The target is a putative DNA-binding protein of the MmcQ/YjbR family from Chitinivorax.

Target sequence: MNFADMQSLCQTLPGSERDVKWGDAECHCVAGKMYAIFGLEHTPPRRLSIKVDAERFLELTDQPGIEPAPYLARYHWVMLTTDCPLPGDAIATLIRESHRLIVAKLPAKQRRLLTQAVSEGA

Starting nanobody, numbered sequentially along the chain: EVQLVESGGGLVQAGESLRLSCAASGSISGVDMMGWYRQPPGKQREGVAAIFVDGSTAYAESVKGRFAISKANAKNTVYLQMNSLRPEDTAVYYCKVFAGGRSYWGQGTQVTVSS

A model of the two together, with the target as the first chain:
Amino acid sequence: MNFADMQSLCQTLPGSERDVKWGDAECHCVAGKMYAIFGLEHTPPRRLSIKVDAERFLELTDQPGIEPAPYLARYHWVMLTTDCPLPGDAIATLIRESHRLIVAKLPAKQRRLLTQAVSEGA
Amino acid sequence: EVQLVESGGGLVQAGESLRLSCAASGSISGVDMMGWYRQPPGKQREGVAAIFVDGSTAYAESVKGRFAISKANAKNTVYLQMNSLRPEDTAVYYCKVFAGGRSYWGQGTQVTVSS
Repeated sequence: MNFADMQSLCQTLPGSERDVKWGDAECHCVAGKMYAIFGLEHTPPRRLSIKVDAERFLELTDQPGIEPAPYLARYHWVMLTTDCPLPGDAIATLIRESHRLIVAKLPAKQRRLLTQAVSEGA
Repeated sequence: EVQLVESGGGLVQAGESLRLSCAASGSISGVDMMGWYRQPPGKQREGVAAIFVDGSTAYAESVKGRFAISKANAKNTVYLQMNSLRPEDTAVYYCKVFAGGRSYWGQGTQVTVSS
């Protein structure tokens, strides 16, 4: 996995804002809610945590390089490390899905603002 | 050191039920998740069910409505009630505990469902 490419992908997603939390976590947020977290103990990062659907959580966490995310497992977050066997395009899809899952829980006004921002992005 | 011991497996006929249990021995703290995974003959291991510290659950689509996961916090024990068993449920069932940022696995217990 190329973590720098995944950091760059996050910056392209509608409404995405980067925020460093706890001194050691690069959080990518939409409307103040995290959808991707990179560990800052390395440059480039070597771990990425994202939200997935409950069924995907079980499908993903049976293998090395994909574990439940510490403290966030009950919200169906997984942590991907350098041992993650997924190809880059599959990881990119999971990141977009994490963003989508968070956006889906936002009030309709905020969702409409994100749609307007996408329409203006060229 | 944490050791997980599964029990409750066996041979049953299709349509019958089994209850698996998994007890964690040793000192374990910071349990975030307990779960069941299975490896069918000749196939990759797959997730079956998980229960989290707040009691919420997740299930594989193939077992929803038939299997129920539960836990006894005081015993660090997780259970899997398997109802309406089918031949395709035949597998080695493994207990998993995620605690303190680490995953621990049991040795597995065989479940065989005959037609």

All structures and mutation effects here come from computational prediction, and none is measured.

## Step 1: D32S

The binder's D32, in CDR1, only grazes target P70, Y71 and A73. What is modeled here is D32S, and it appears to impair binding severely. No reliable pose emerges, so the starting design remains the parent. Such light contacts hardly explain the loss, though the negative charge may matter beside target R74.

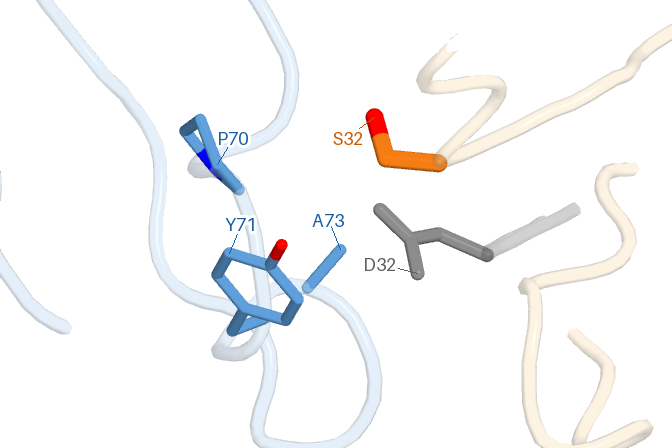
D32S beside target P70, Y71 and A73, with the old side chain gray, the new one orange and the target blue. The close-ups each come from a single predicted structure, whose polar contacts are dashed; only those that persist from model to model count as bonds in the text.

## Step 2: A50D/Y59W

Binder A50 and Y59, both in CDR2, just brush target L58. Predicted binding for A50D/Y59W is stronger than for the parent, and the variant takes its place.

The new residues still make only glancing contact. Elsewhere, binder D32 gains a salt bridge to target R74, while framework Y37 loses its hydrogen bond to target T61. A small shift in pose may be responsible, but neither mutation can be singled out.

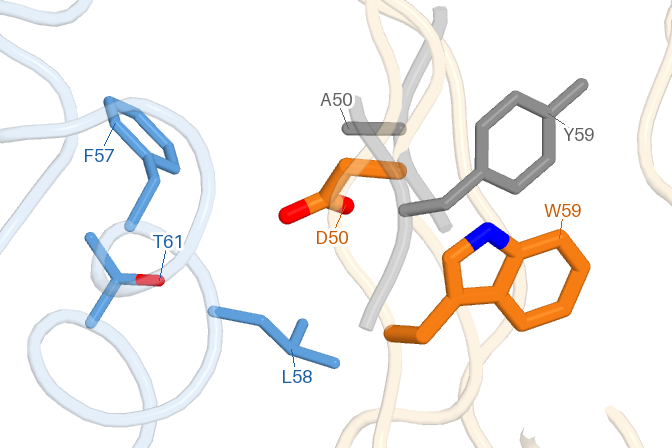
A50D/Y59W with target F57, L58 and T61.

## Step 3: I28L/A58L

Binder I28 in CDR1 has no lasting contact, while A58 in CDR2 rests against the target's own L58. If I28L/A58L is built in, the target is expected to find a looser partner, so the parent stays.

The leucine at 58 reaches target A54, F57 and H76, and the one at 28 makes no steady contact. Binder D32 loses its salt bridge to R74, which may contribute, but the contacts leave the cause unclear.

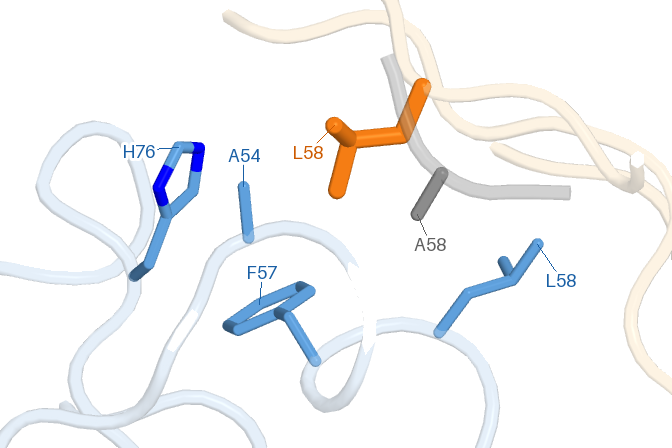
A58L among target A54, F57, L58 and H76.

## Step 4: D50A/A58L

Binder D50 skims target F57 and L58, and A58 packs against that same leucine. With D50A/A58L, computed affinity rises, and this becomes the parent.

The new leucine again meets target A54, F57 and H76. Binder Y37 regains its hydrogen bond to T61, and D32 trades its salt bridge for a hydrogen bond to the target's Y71 backbone. Since the salt bridge also goes here, its loss alone cannot explain step 3. Plausibly the leucine suits this hydrophobic patch better without a carboxylate nearby, although the absence of I28L could also matter.

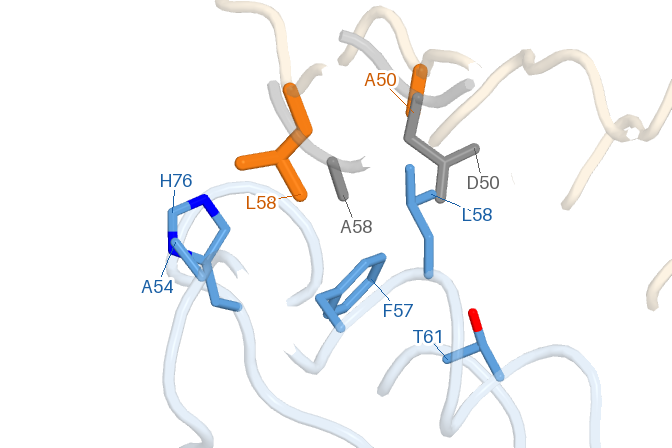
D50A/A58L with target A54, F57, L58, T61 and H76.

## Step 5: D32E/F52V

Binder D32 hydrogen-bonds to the Y71 backbone, and F52 in CDR2 lies against target F57, A73, R74 and H76. The predicted verdict on D32E/F52V is sharply reduced binding, and the parent is kept.

The model cannot place the variant with confidence. Valine is probably too short to cover what the ring covers, but this pair cannot separate the two mutations.

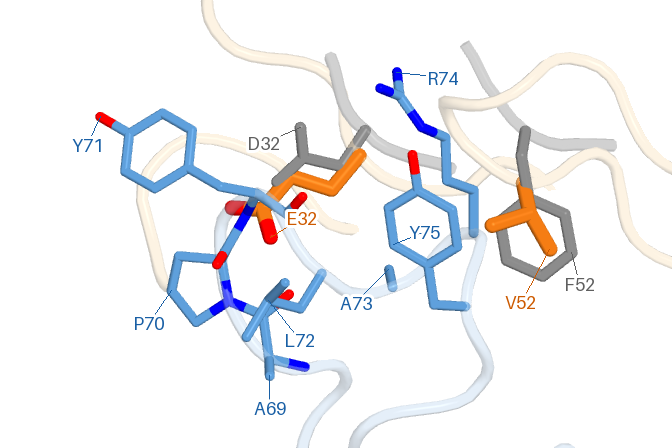
D32E/F52V laid onto the parent's pose, beside target A69 through Y75.

## Step 6: D54S/S103R

Binder D54 in CDR2 leans on target R74, and S103 in CDR3 hydrogen-bonds to target E67. Modeling D54S/S103R suggests much weaker binding, so neither is kept.

Serine scarcely reaches R74. The arginine, which might have paired with E67, bonds instead to the backbone of target Q63 and I66. The hydrogen bonds to Y71 and T61 disappear, suggesting that the long side chain nudges the binder out of register.

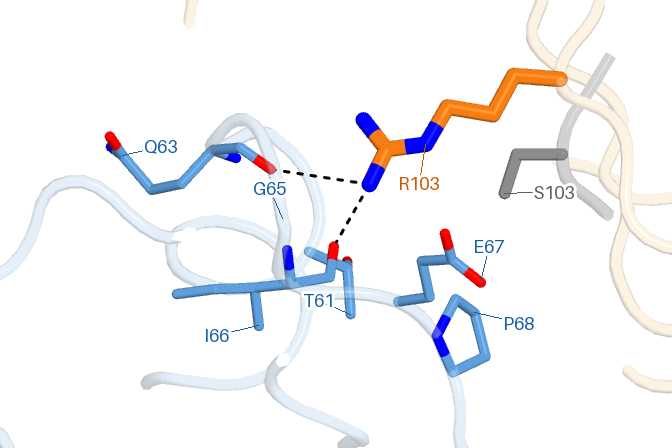
S103R near target T61, Q63, I66 and E67.

## Step 7: D32E

The binder's D32, with its hydrogen bond to the Y71 backbone, is now mutated alone. Predicted binding for D32E is stronger, making it the new parent.

Glutamate keeps the bond and adds packing on target P70, while binder F98 picks up A69. The extra methylene likely improves the fit to this loop without giving up the charge. This points to F52V as the main problem in step 5.

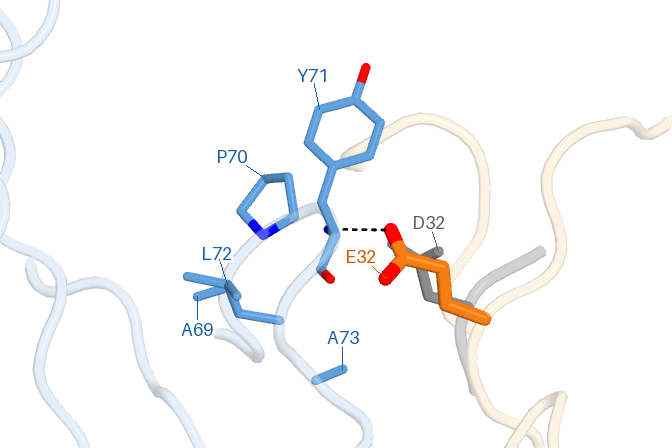
D32E against the target loop from A69 to A73.

## Step 8: S56T/S103N

Binder S56 in CDR2 makes no steady contact, whereas S103 bonds to target E67. With S56T/S103N, the target is expected to hold the binder more loosely, and the parent stands.

Threonine stays clear of the target too. Asparagine only grazes E67 and P68, and binder F98 loses A69. The missing hydrogen bond is the likelier cause.

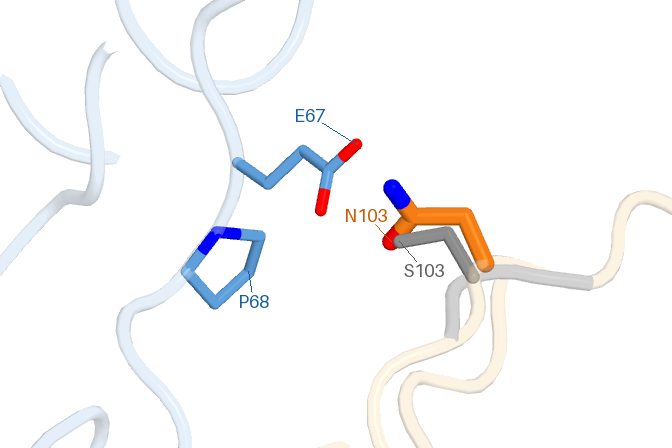
S103N beside target E67 and P68.

## Step 9: L58D

The binder's L58 sits among target A54, F57, L58 and H76. For L58D, computed affinity falls, and the leucine stays.

Aspartate forms a hydrogen bond to H76 but gives up A54 and F57, and binder F52 loses its contact with H76. One polar bond apparently cannot repay the lost packing and the cost of putting a charge on a greasy surface.

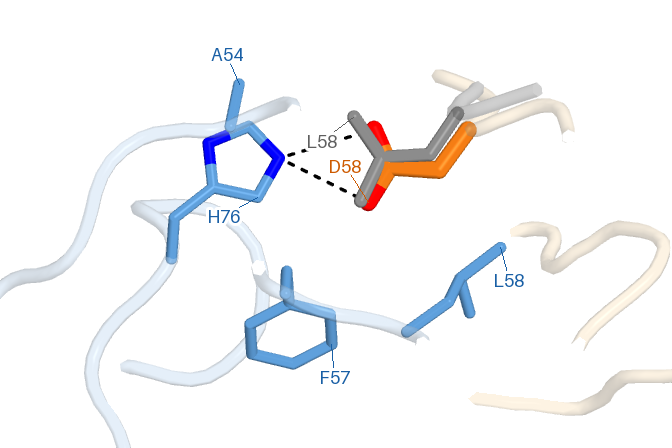
L58D among target A54, F57, L58 and H76.

## Step 10: F98M/S103T

In CDR3, binder F98 covers target P68, A69 and P70, while S103 bonds to E67. The modeled verdict on F98M/S103T is greatly reduced binding, leaving the parent in place.

Both replacements keep those contacts, and binder K96 even gains a salt bridge to E67, although the two L58 residues part. This does little to explain the size of the drop. A flat ring may suit the prolines better than flexible methionine, or threonine's branch may fit poorly.

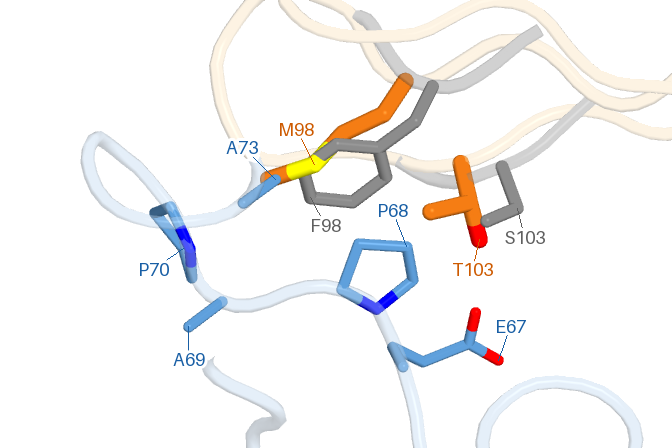
F98M/S103T with target E67, P68, A69 and P70.

## Step 11: D54T/S103N

Binder D54 contacts target R74, and S103 contacts E67. When D54T/S103N is modeled, it appears to weaken binding greatly, and it is dropped.

Threonine still packs on R74, and asparagine again misses the bond to E67. The penalty exceeds that of step 8, hinting that threonine at 54 adds a cost the contacts do not reveal.

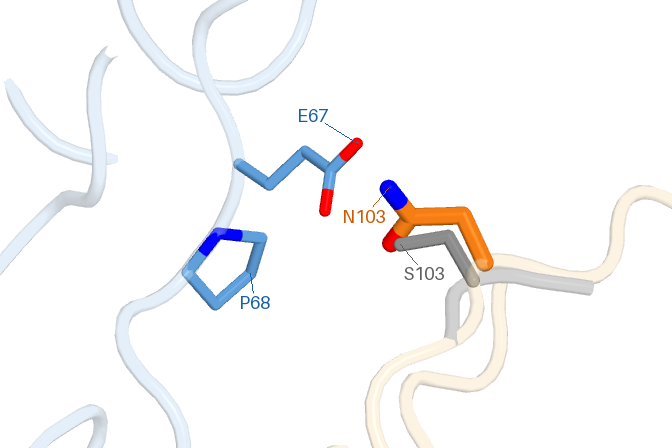
S103N next to target E67 and P68.

## Step 12: E32F/F52E

Binder E32 engages target P70 and Y71, while F52 spans F57, A73, R74 and H76. Predicted binding for E32F/F52E is far below that of the parent, which is retained.

No dependable pose is found. The acid and the ring have traded places, and the target presumably needs each where it was, though either mutation might do the damage.

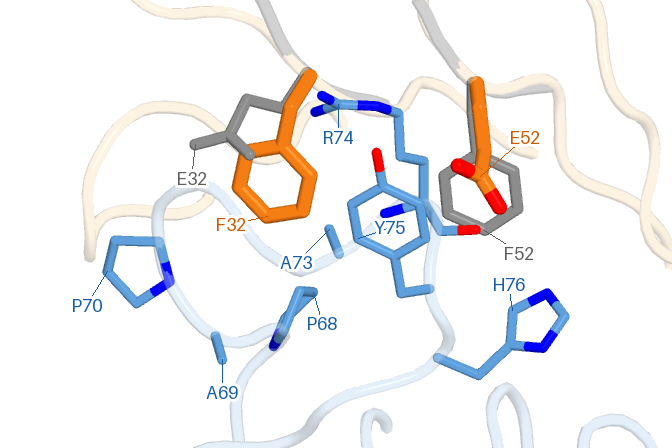
E32F/F52E laid onto the parent's pose, near target P70, A73, R74 and H76.

## Step 13: F52W

Binder F52, nestled against target F57, A73, R74 and H76, changes alone. F52W is expected to give the target a much looser partner and is not carried forward.

Tryptophan keeps the first three contacts but loses H76. Binder L58 also loses H76 and E32 slips off P70, despite a new salt bridge between binder D54 and R74. The larger ring seems to pry its neighbors away, so aromatic character alone is not enough.

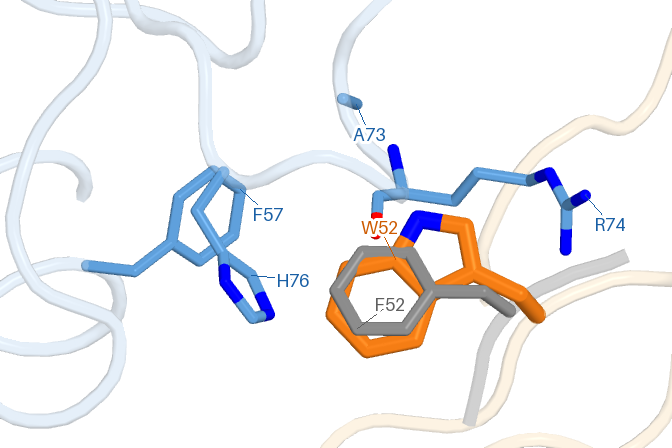
F52W against target F57, A73, R74 and H76.

## Step 14: E32S/L58F

Binder E32 holds the target's P70 and Y71, and binder L58 fills the patch around A54 and F57. With E32S/L58F, computed affinity drops steeply, and the parent is unchanged.

The pose becomes uncertain, as it did with serine at 32 in step 1. That mutation could suffice, so we learn little about phenylalanine at 58.

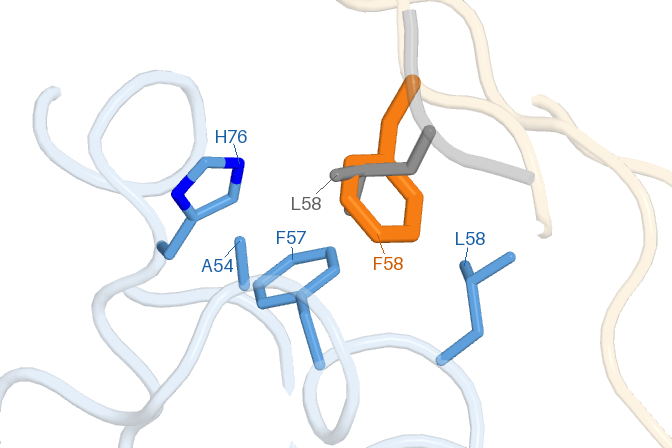
L58F with target A54, F57, L58 and H76.

## Step 15: F52E/L58S

Binder F52 and L58 both pack on target F57 and H76. The prediction for F52E/L58S is severely reduced binding, and both original residues stay.

There is no convincing pose to inspect. Two polar replacements probably strip away much of the interface's hydrophobic center.

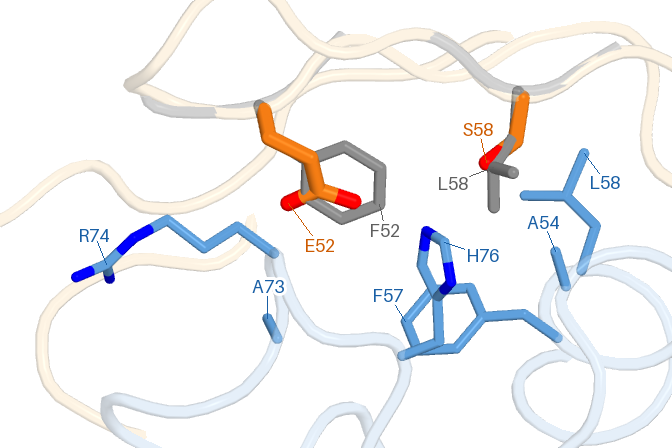
F52E/L58S laid onto the parent's pose, near target A54, F57, L58, R74 and H76.

## Step 16: A50L/D54Q

Binder A50 lightly touches target L58, and D54 lies against R74. The A50L/D54Q model indicates impaired binding, so the parent continues.

Leucine now packs on target F57 and L58, and glutamine keeps the R74 contact. The added packing brings no net benefit, and the contacts do not show why. Crowding at 50 is one possibility.

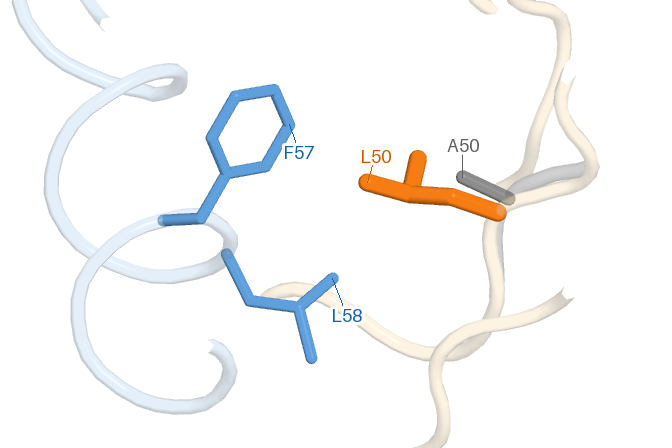
A50L against target F57 and L58.

## Step 17: E32Y/L58N

Binder E32 meets target P70 and Y71, and binder L58 meets A54, F57, L58 and H76. Predicted binding for E32Y/L58N is far weaker, and it is set aside.

The model settles on no clear pose. Every variant without an acid at 32 has behaved this way, although the polar residue at 58 may add to the loss.

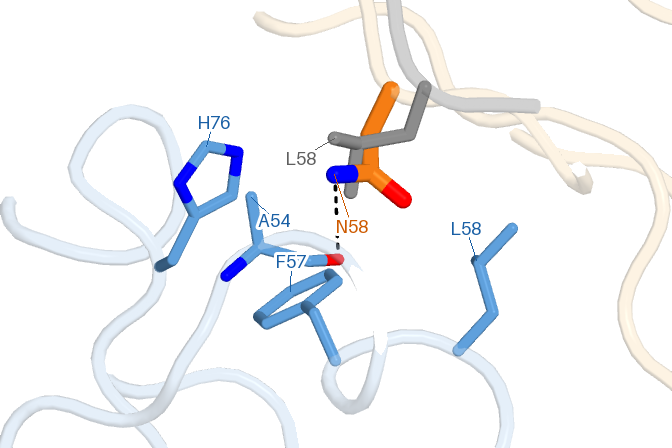
L58N with target A54, F57, L58 and H76.

## Step 18: D54G

Binder D54 packs against target R74. With D54G, the target is expected to find an essentially unchanged partner, and the parent is kept.

Glycine hardly touches R74, so this contact and its charge seem dispensable. The losses in steps 6, 11 and 16 therefore more likely reflect the accompanying mutations or the particular replacement at 54.

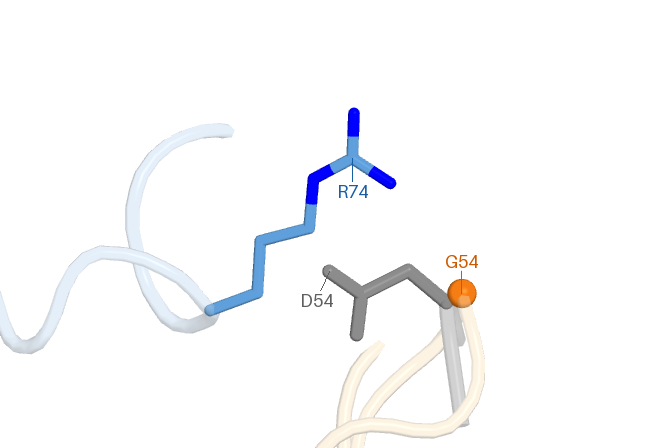
D54G beside target R74.

## What the target wants

The best design is the one from step 7, carrying D32E/A58L/Y59W. It has a confidently modeled interface and is predicted to bind far better than the start.

Final sequence: EVQLVESGGGLVQAGESLRLSCAASGSISGVEMMGWYRQPPGKQREGVAAIFVDGSTLWAESVKGRFAISKANAKNTVYLQMNSLRPEDTAVYYCKVFAGGRSYWGQGTQVTVSS

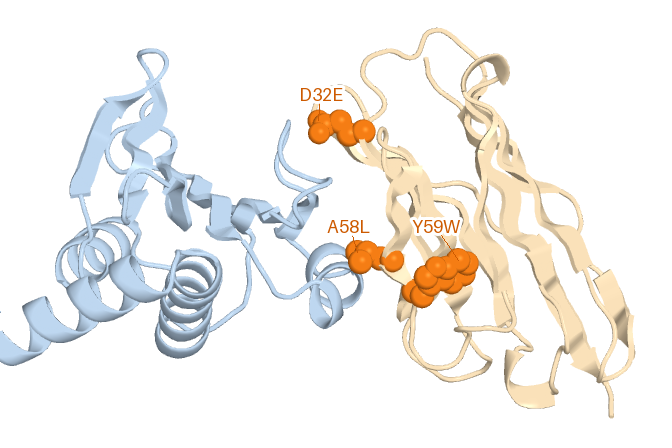
The final complex, with the target pale blue, the binder pale orange and the side chains that differ from the start as orange spheres.

The predictions favor a snug hydrophobic center on target F57 and H76, with phenylalanine at binder position 52 and leucine at 58. At 32 they favor an acid, preferably glutamate, against the target's P70 and Y71. In CDR3 they favor keeping F98 over P68 to P70 and the small S103 bonded to E67, though neither was changed alone.

Binder M33 packs on F57 and P68, Y37 and K96 hydrogen-bond to T61, and R45 pairs with D62, but none of these was varied. Position 54 tolerates glycine, and the separate contribution of W59 is unknown.

The models argue against removing the acid at 32, enlarging or shrinking the ring at 52, putting an acid at 58, or adding bulk at 103. A new salt bridge or hydrogen bond does not ensure better predicted binding, particularly when it costs packing around F57 and H76.